User: The target is a DUF1033 family protein from Bacillota, and the binder is a 73-residue minibinder.

Target sequence: MAKWNVYLTKGEYEPWWFFEEWETSIQADYSFSEKEQALAKYQELAEELLRNYPNHQTKKDCILAAWNEEEIEYCEDCEDDIQTFHGLILFLDGEVYQPTPEEKETIFKTVLTFA

Starting binder: MKISEERAEKIYRIMRKIVKLAEKAIKKGVLEEELVEELSEIRSILKKRGENLPLSYSILRKYLRVFDDILEN

A model of the two together, with the target as the first chain:
């Protein structure tokens, strides 16, 4: 049985780095056994992020970073300002999902080509 | 300017991760020659751990931006 996870993240780095303990950045985990439900949730959340944040970047076809340049937090431990990134990640069985060419042109088109 | 020991350790861990990603890219033949010098700089920083080299989030962000293409945009 397949396991699909749609993660919303919030942290100091873009979501595609997966640095040690990156899982602590997870704010929501939507779990599905059915691909169509996972893709529908992913698309819903992607549209929300694209609507709510002025800056976006996508890597590996389906990992989305969104941020507002004014969302900065001072870090006393590093005496520096830290940019907050919001992320959206799609996993299949614990690995980043790799869309097919057809999916890139349909389901993921908004994330890949949003302007 | 000095950062906490805990924060410095996290930055070093991330720099080690960048080195590992770059080594994978070299094995695949995809690391551009222009990035070899930046990789050498990171290795030097890691080797000189404990010397009075300033480490900051801004310096780490510089290297993340340089190696962004390793992740295949």
């Amino acid at each position: 049985m397949a396991k699909w996870n749609v993660y919303l993240t919030k942290g100091e780095y873009e979501p595609w780095w997966f640095f040690e303990e990156w899982e602590t950045s997870i704010q929501a985990d939507y779990s599905f056994s059915e691909k169509e439900q996972a893709l529908a949730k992913y698309q819903e959340l992607a549209e929300e992020l694209l609507r709510n944040y002025p800056n976006h970047q996508t890597k590996k076809d389906c990992i989305l970073a969104a941020w507002n340049e004014e969302e900065i937090e001072y870090c006393e431990d590093c005496e520096d300002d830290i940019q907050t990134f919001h992320g959206l990640i799609l996993f299949l069985d614990g690995e980043v999902y790799q869309p097919t060419p057809e999916e890139k042109e349909t389901i993921f088109k908004t994330v890949l080509t949003f302007a | 300017m000095k950062i906490s020991e805990e924060r410095a350790e996290k930055i070093y861990r991330i720099m080690r991760k960048i080195v590992k990603l770059a080594e994978k890219a070299i094995k695949k033949g995809v690391l551009e020659e222009e990035l070899v010098e930046e990789l050498s700089e990171i290795r030097s920083i890691l080797k000189k751990r404990g010397e009075n080299l300033p480490l900051s989030y801004s310096i780490l962000r510089k290297y993340l931006r340089v190696f962004d293409d390793i992740l295949e945009n």

What is the site like?

Advisor: It combines aromatic target residues, Y13, W17 and F19, with many acidic ones, including E12, E14, E20, E21, D77 and D80. The binder meets them mainly through helices 1 and 3 and its N-terminal loop. All structures and binding effects here are computed predictions, not measurements.

User: Is the mutant with I42→V and L64→I predicted to improve on the start?

Advisor: No, it is a predicted step backward. Binder L64, in helix 3, rests against target Y13, W17 and F19, while I42, in helix 2, has no stable contact. The mutant cannot be placed reliably. Beta-branched isoleucine may fit the aromatic patch poorly, but neither edit is isolated.

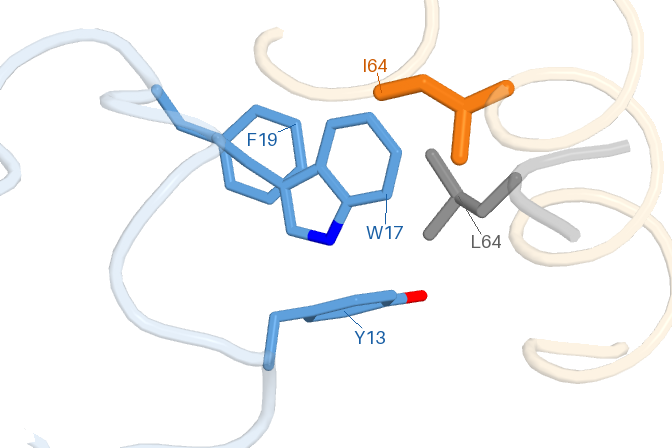
L64→I is shown with the old side chain gray, the new one orange, and target Y13, W17 and F19 blue. These views use one predicted model apiece and draw its polar contacts as dashes; only those that persist from model to model count as bonds in the text.

User: What does F67→H do to the strength of the complex?

Advisor: It is predicted to weaken it greatly. Binder F67, in helix 3, only grazes target W17, and the mutant's pose is uncertain, so contacts explain little. Perhaps the hydrophobic ring supports the binder's own fold.

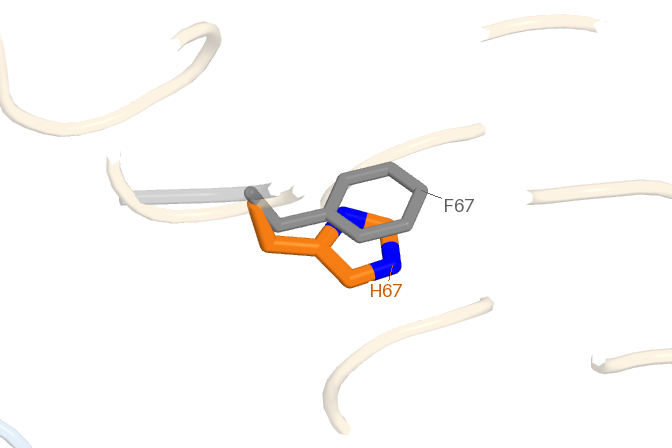
F67→H is shown with no target residue close enough to draw.

User: True or false: R7→L with Y57→F would boost affinity.

Advisor: False; predicted affinity falls sharply. Binder R7, in helix 1, forms a salt bridge with target E12, while binder Y57, in helix 3, hydrogen-bonds to that residue's backbone. The edits remove a charge and a hydroxyl, and no reliable pose emerges. Either loss could be responsible.

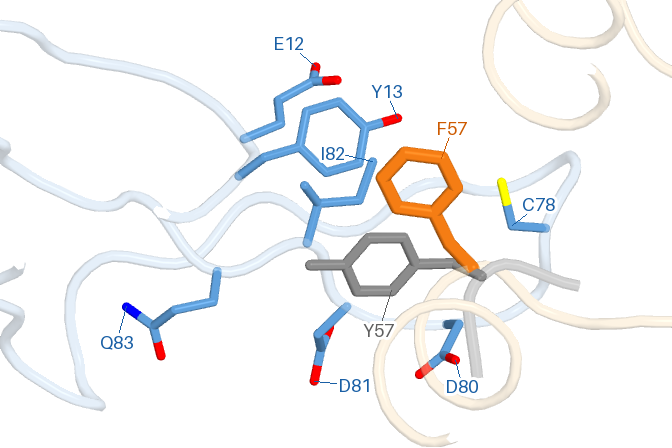
Y57→F is shown with target residues including E12, Y13, D80 and I82.

User: With R7→F and R61→M, would the binder hold on more firmly?

Advisor: No, about as firmly as before, by prediction. The binder gives up salt bridges to target E12 and E14. Its F7 lies against target C75, D77 and C78, and its M61, in helix 3, against target Y13 and W17. The pose shifts and binder K10 pairs with target E12, which may compensate. The start remains the running best.

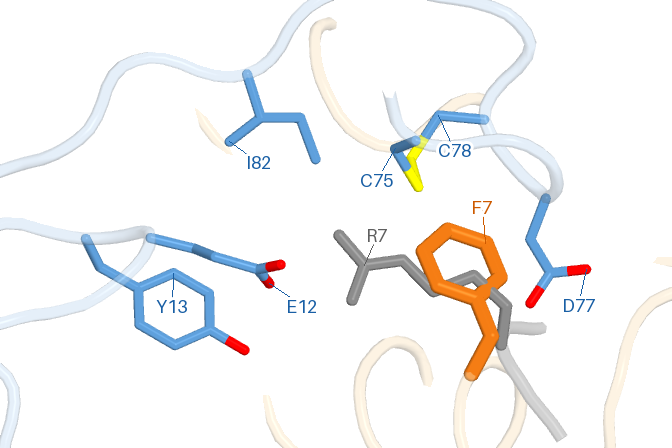
R7→F is shown with target residues including E12, C75, D77 and C78.

User: Is R65→T predicted to improve on the running best?

Advisor: Yes, it is a predicted improvement and is carried forward. In binder helix 3, R65 has no stable contact and T65 just brushes target W17. Elsewhere, binder S4 rearranges its hydrogen bonding to target D77, binder R7 reaches target C75, and binder M1 and I3 lose some packing. The benefit may therefore be indirect.

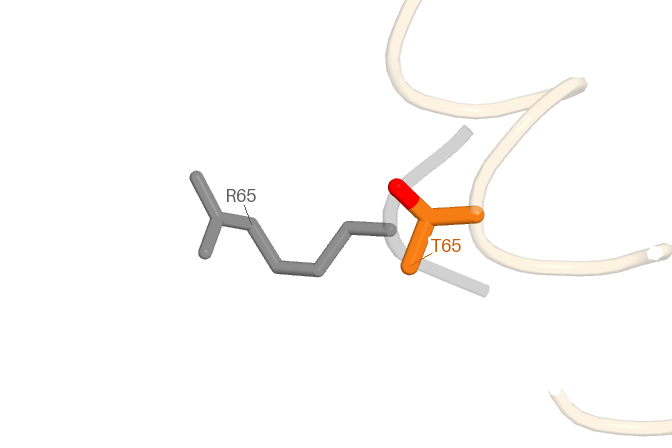
R65→T is shown with no target residue near enough to draw.

User: What does R7→F alone do to the complex?

Advisor: It weakens the modelled complex. The ring keeps arginine's contacts with target C75, D77 and C78 but cannot form its salt bridge to target E12. Binder Y57 also loses its hydrogen bond to that glutamate's backbone.

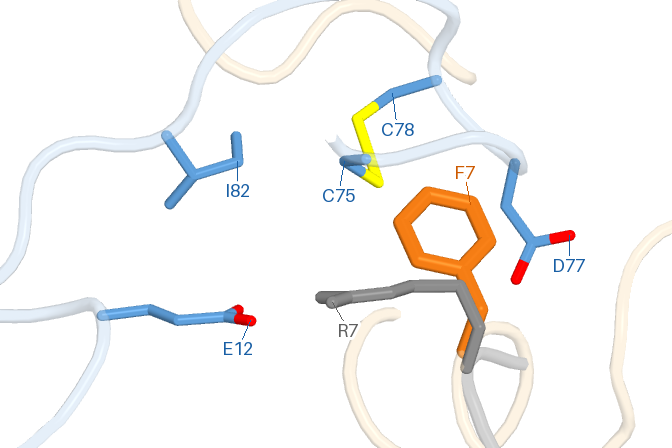
R7→F is shown with target E12, C75, D77, C78 and I82.

User: True or false: M1→N with D68→S would boost affinity.

Advisor: True, predicted affinity goes up, and both edits join the running best. Binder M1 skims target E79, whereas N1 has no lasting contact. In helix 3, S68 keeps the packing of D68 against target W17 but drops its salt bridge to target K59. Removing a negative charge may suit this acidic site, though neither edit can be credited alone.

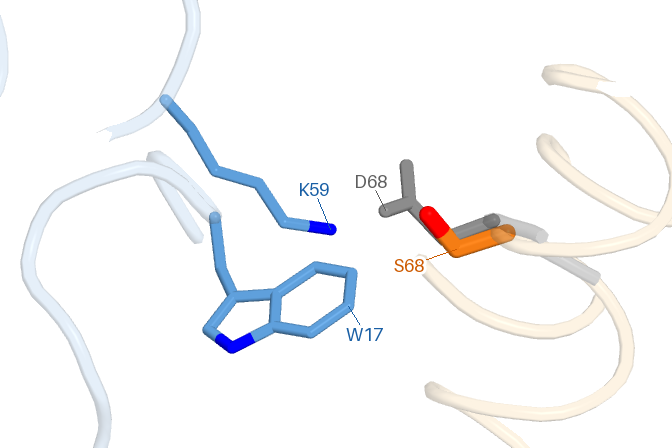
D68→S is shown with target W17 and K59.

User: Would this running best hold on more firmly with R7→F?

Advisor: No, it is expected to hold far less firmly. Phenylalanine adds contact with target C78 but forfeits the salt bridge to target E12, and binder S4 loses its backbone hydrogen bond to target D77. Packing appears a poor substitute for these polar links.

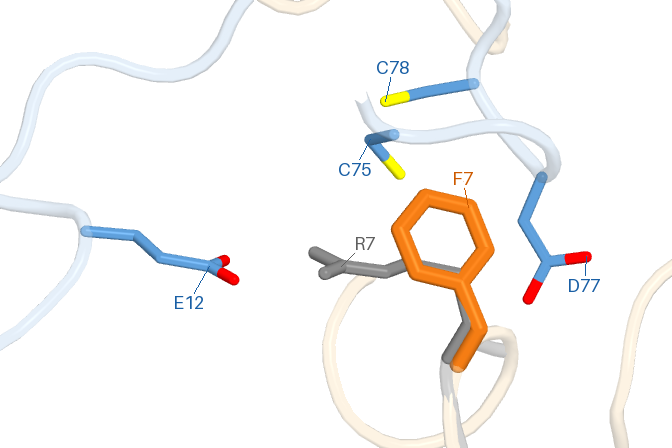
R7→F is shown with target E12, C75, D77 and C78.

User: Is R16→F predicted to be an improvement?

Advisor: No, it is a large predicted step backward. In the running best, R16 of helix 1 forms a salt bridge with target E20, whereas F16 finds no steady partner. That lost pairing probably outweighs a hydrogen bond gained between binder S58 and target D80.

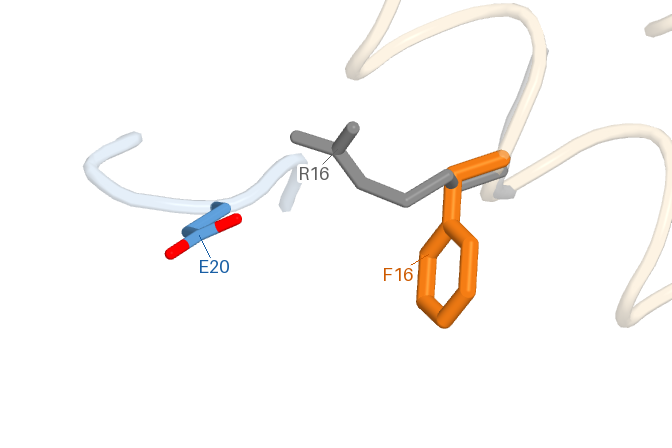
R16→F is shown with target E20.

User: What does R13→K do to the strength of the complex?

Advisor: Nothing notable is predicted, and the edit is not kept. Lysine at this helix 1 position preserves the salt bridge to target E21 and packing against target E20, suggesting that either positive side chain serves. Binder Y57 loses contact with target D80 at no evident net cost.

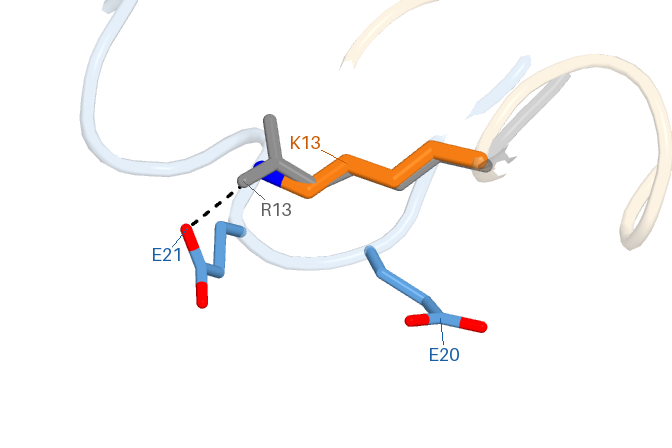
R13→K is shown with target E20 and E21.

User: True or false: E41→Q would boost affinity.

Advisor: False; predicted affinity stays level, and the running best stands. Neither side chain at this helix 2 position steadily touches the target. Removing just any negative charge is apparently not enough.

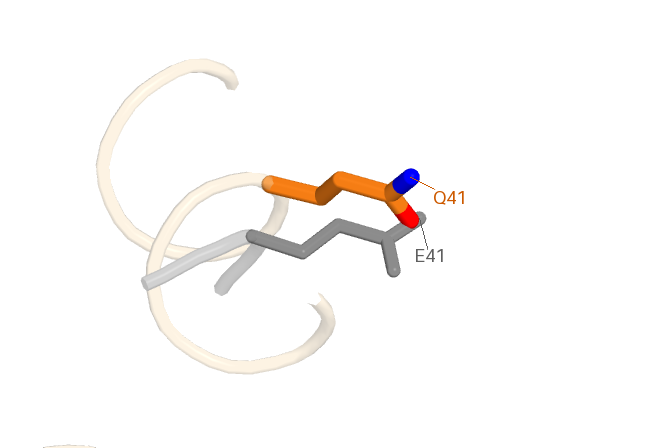
E41→Q is shown with no target residue within drawing range.

User: With Y57→R, would the binder hold on more firmly?

Advisor: Yes, more firmly in the prediction, so the edit is kept. Arginine retains the hydrogen bond to the backbone of target E12 and packing against target D80 and I82. It loses contact with target Y13 and a backbone hydrogen bond to target D80. Contacts alone do not explain the gain, but a positive charge plausibly suits these acidic neighbours.

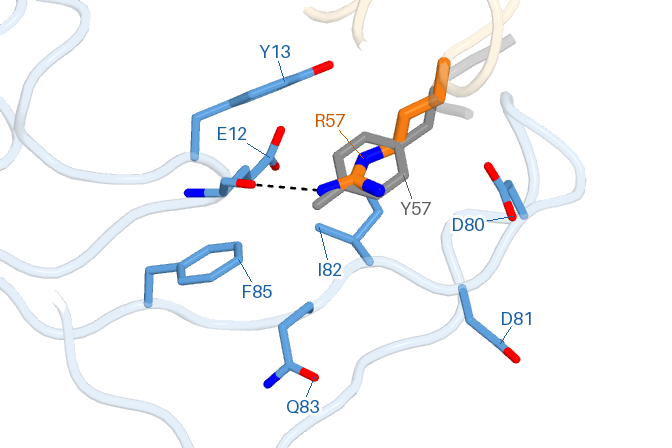
Y57→R is shown with target residues including E12, Y13, D80 and I82.

User: Is R7→F with R13→M predicted to improve on that?

Advisor: No, predicted binding is far worse. Binder F7 still touches target D77 and C78, and binder M13 touches target E20, but the salt bridges to target E12 and E21 vanish and the pose shifts. Losing those charge pairs is a likely cause.

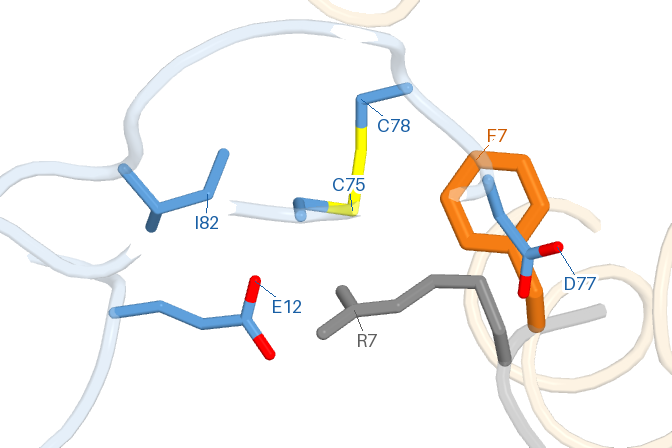
R7→F is shown beside target E12, C75, D77, C78 and I82.

User: What does R7→F by itself do to the present complex?

Advisor: It greatly weakens it in the prediction. Binder R7 pairs with target E12 and lies against target D77 and C78, while the mutant has no dependable pose to compare. The edit thus looks damaging even with binder R13 intact.

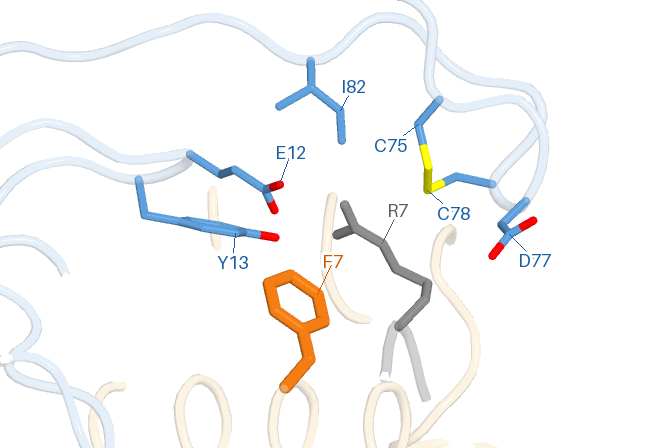
R7→F is overlaid on the earlier design's pose, with target residues including E12, D77 and C78.

User: True or false: R7→H with R13→N would boost affinity.

Advisor: False; computed affinity drops steeply. Packing against target D77, C78 and E20 survives, and binder R57 gains contact with target C78, but the salt bridges to target E12 and E21 are gone. Polar, largely neutral side chains seem unable to replace this pair of arginines.

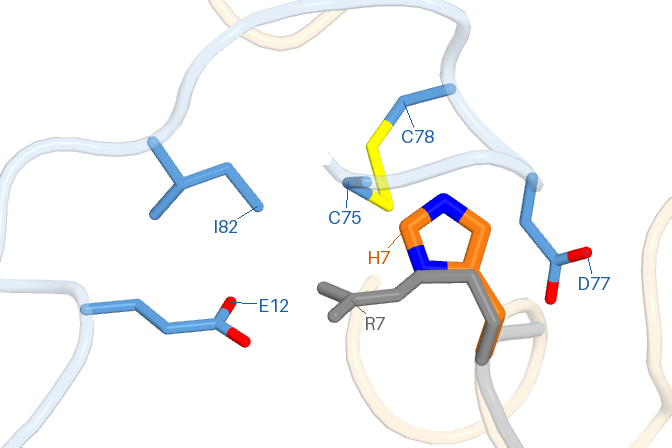
R7→H is shown with target E12, C75, D77, C78 and I82.

User: Would I3→R make the binder hold on more firmly?

Advisor: No, far less firmly, according to the prediction. Either side chain in this N-terminal loop only brushes target D77. Binder S4 loses a hydrogen bond to that aspartate, while binder K10 gains a salt bridge to target E12. The loop may be disturbed, though the contacts hardly explain so large a drop.

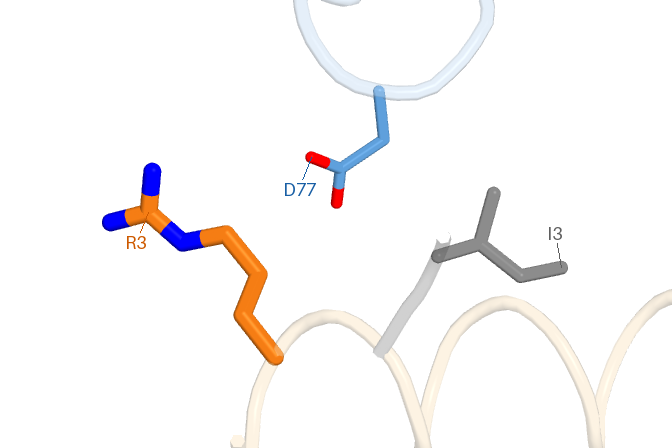
I3→R is shown with target D77, the old binder overlaid on the new pose.

User: Which design is best overall?

Advisor: The one carrying M1→N, Y57→R, R65→T and D68→S. It is predicted to bind far better than the start, with a confidently modelled interface.

Final binder: NKISEERAEKIYRIMRKIVKLAEKAIKKGVLEEELVEELSEIRSILKKRGENLPLSRSILRKYLTVFSDILEN

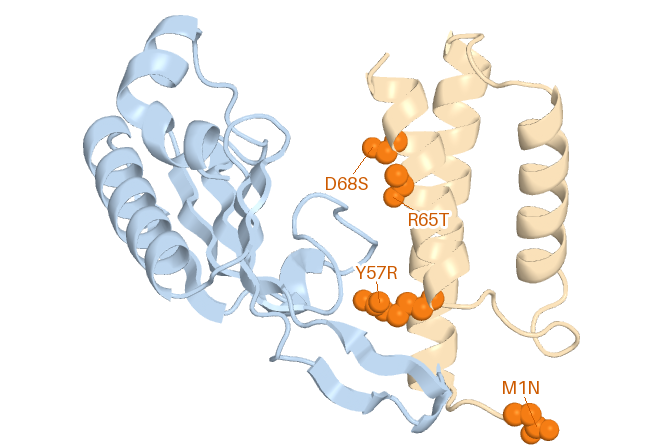
The final complex is shown with the target pale blue, the binder pale orange, and side chains that differ from the start as orange spheres.

User: What does this target want from a binder?

Advisor: The predictions favor well-placed positive charges around a hydrophobic centre. Binder R7, R13, R16 and R61 pair with target E12, E21, E20 and E14 respectively, and lysine serves about equally at position 13. Binder R57 bonds to the backbone of target E12 and lies against target D80. Binder I14 and L64 cover the aromatic patch, and binder S4 hydrogen-bonds to target D77. Small, neutral side chains suit binder positions 65 and 68, although the evidence for serine comes only alongside M1→N.

The predictions argue against neutralizing binder R7, which is tolerated only alongside R61→M in a shifted pose. They also disfavor R16→F, F67→H and the combination of I42→V with L64→I. Positive charge appears useful where it has an acidic partner within reach, and I3→R cautions against adding it indiscriminately.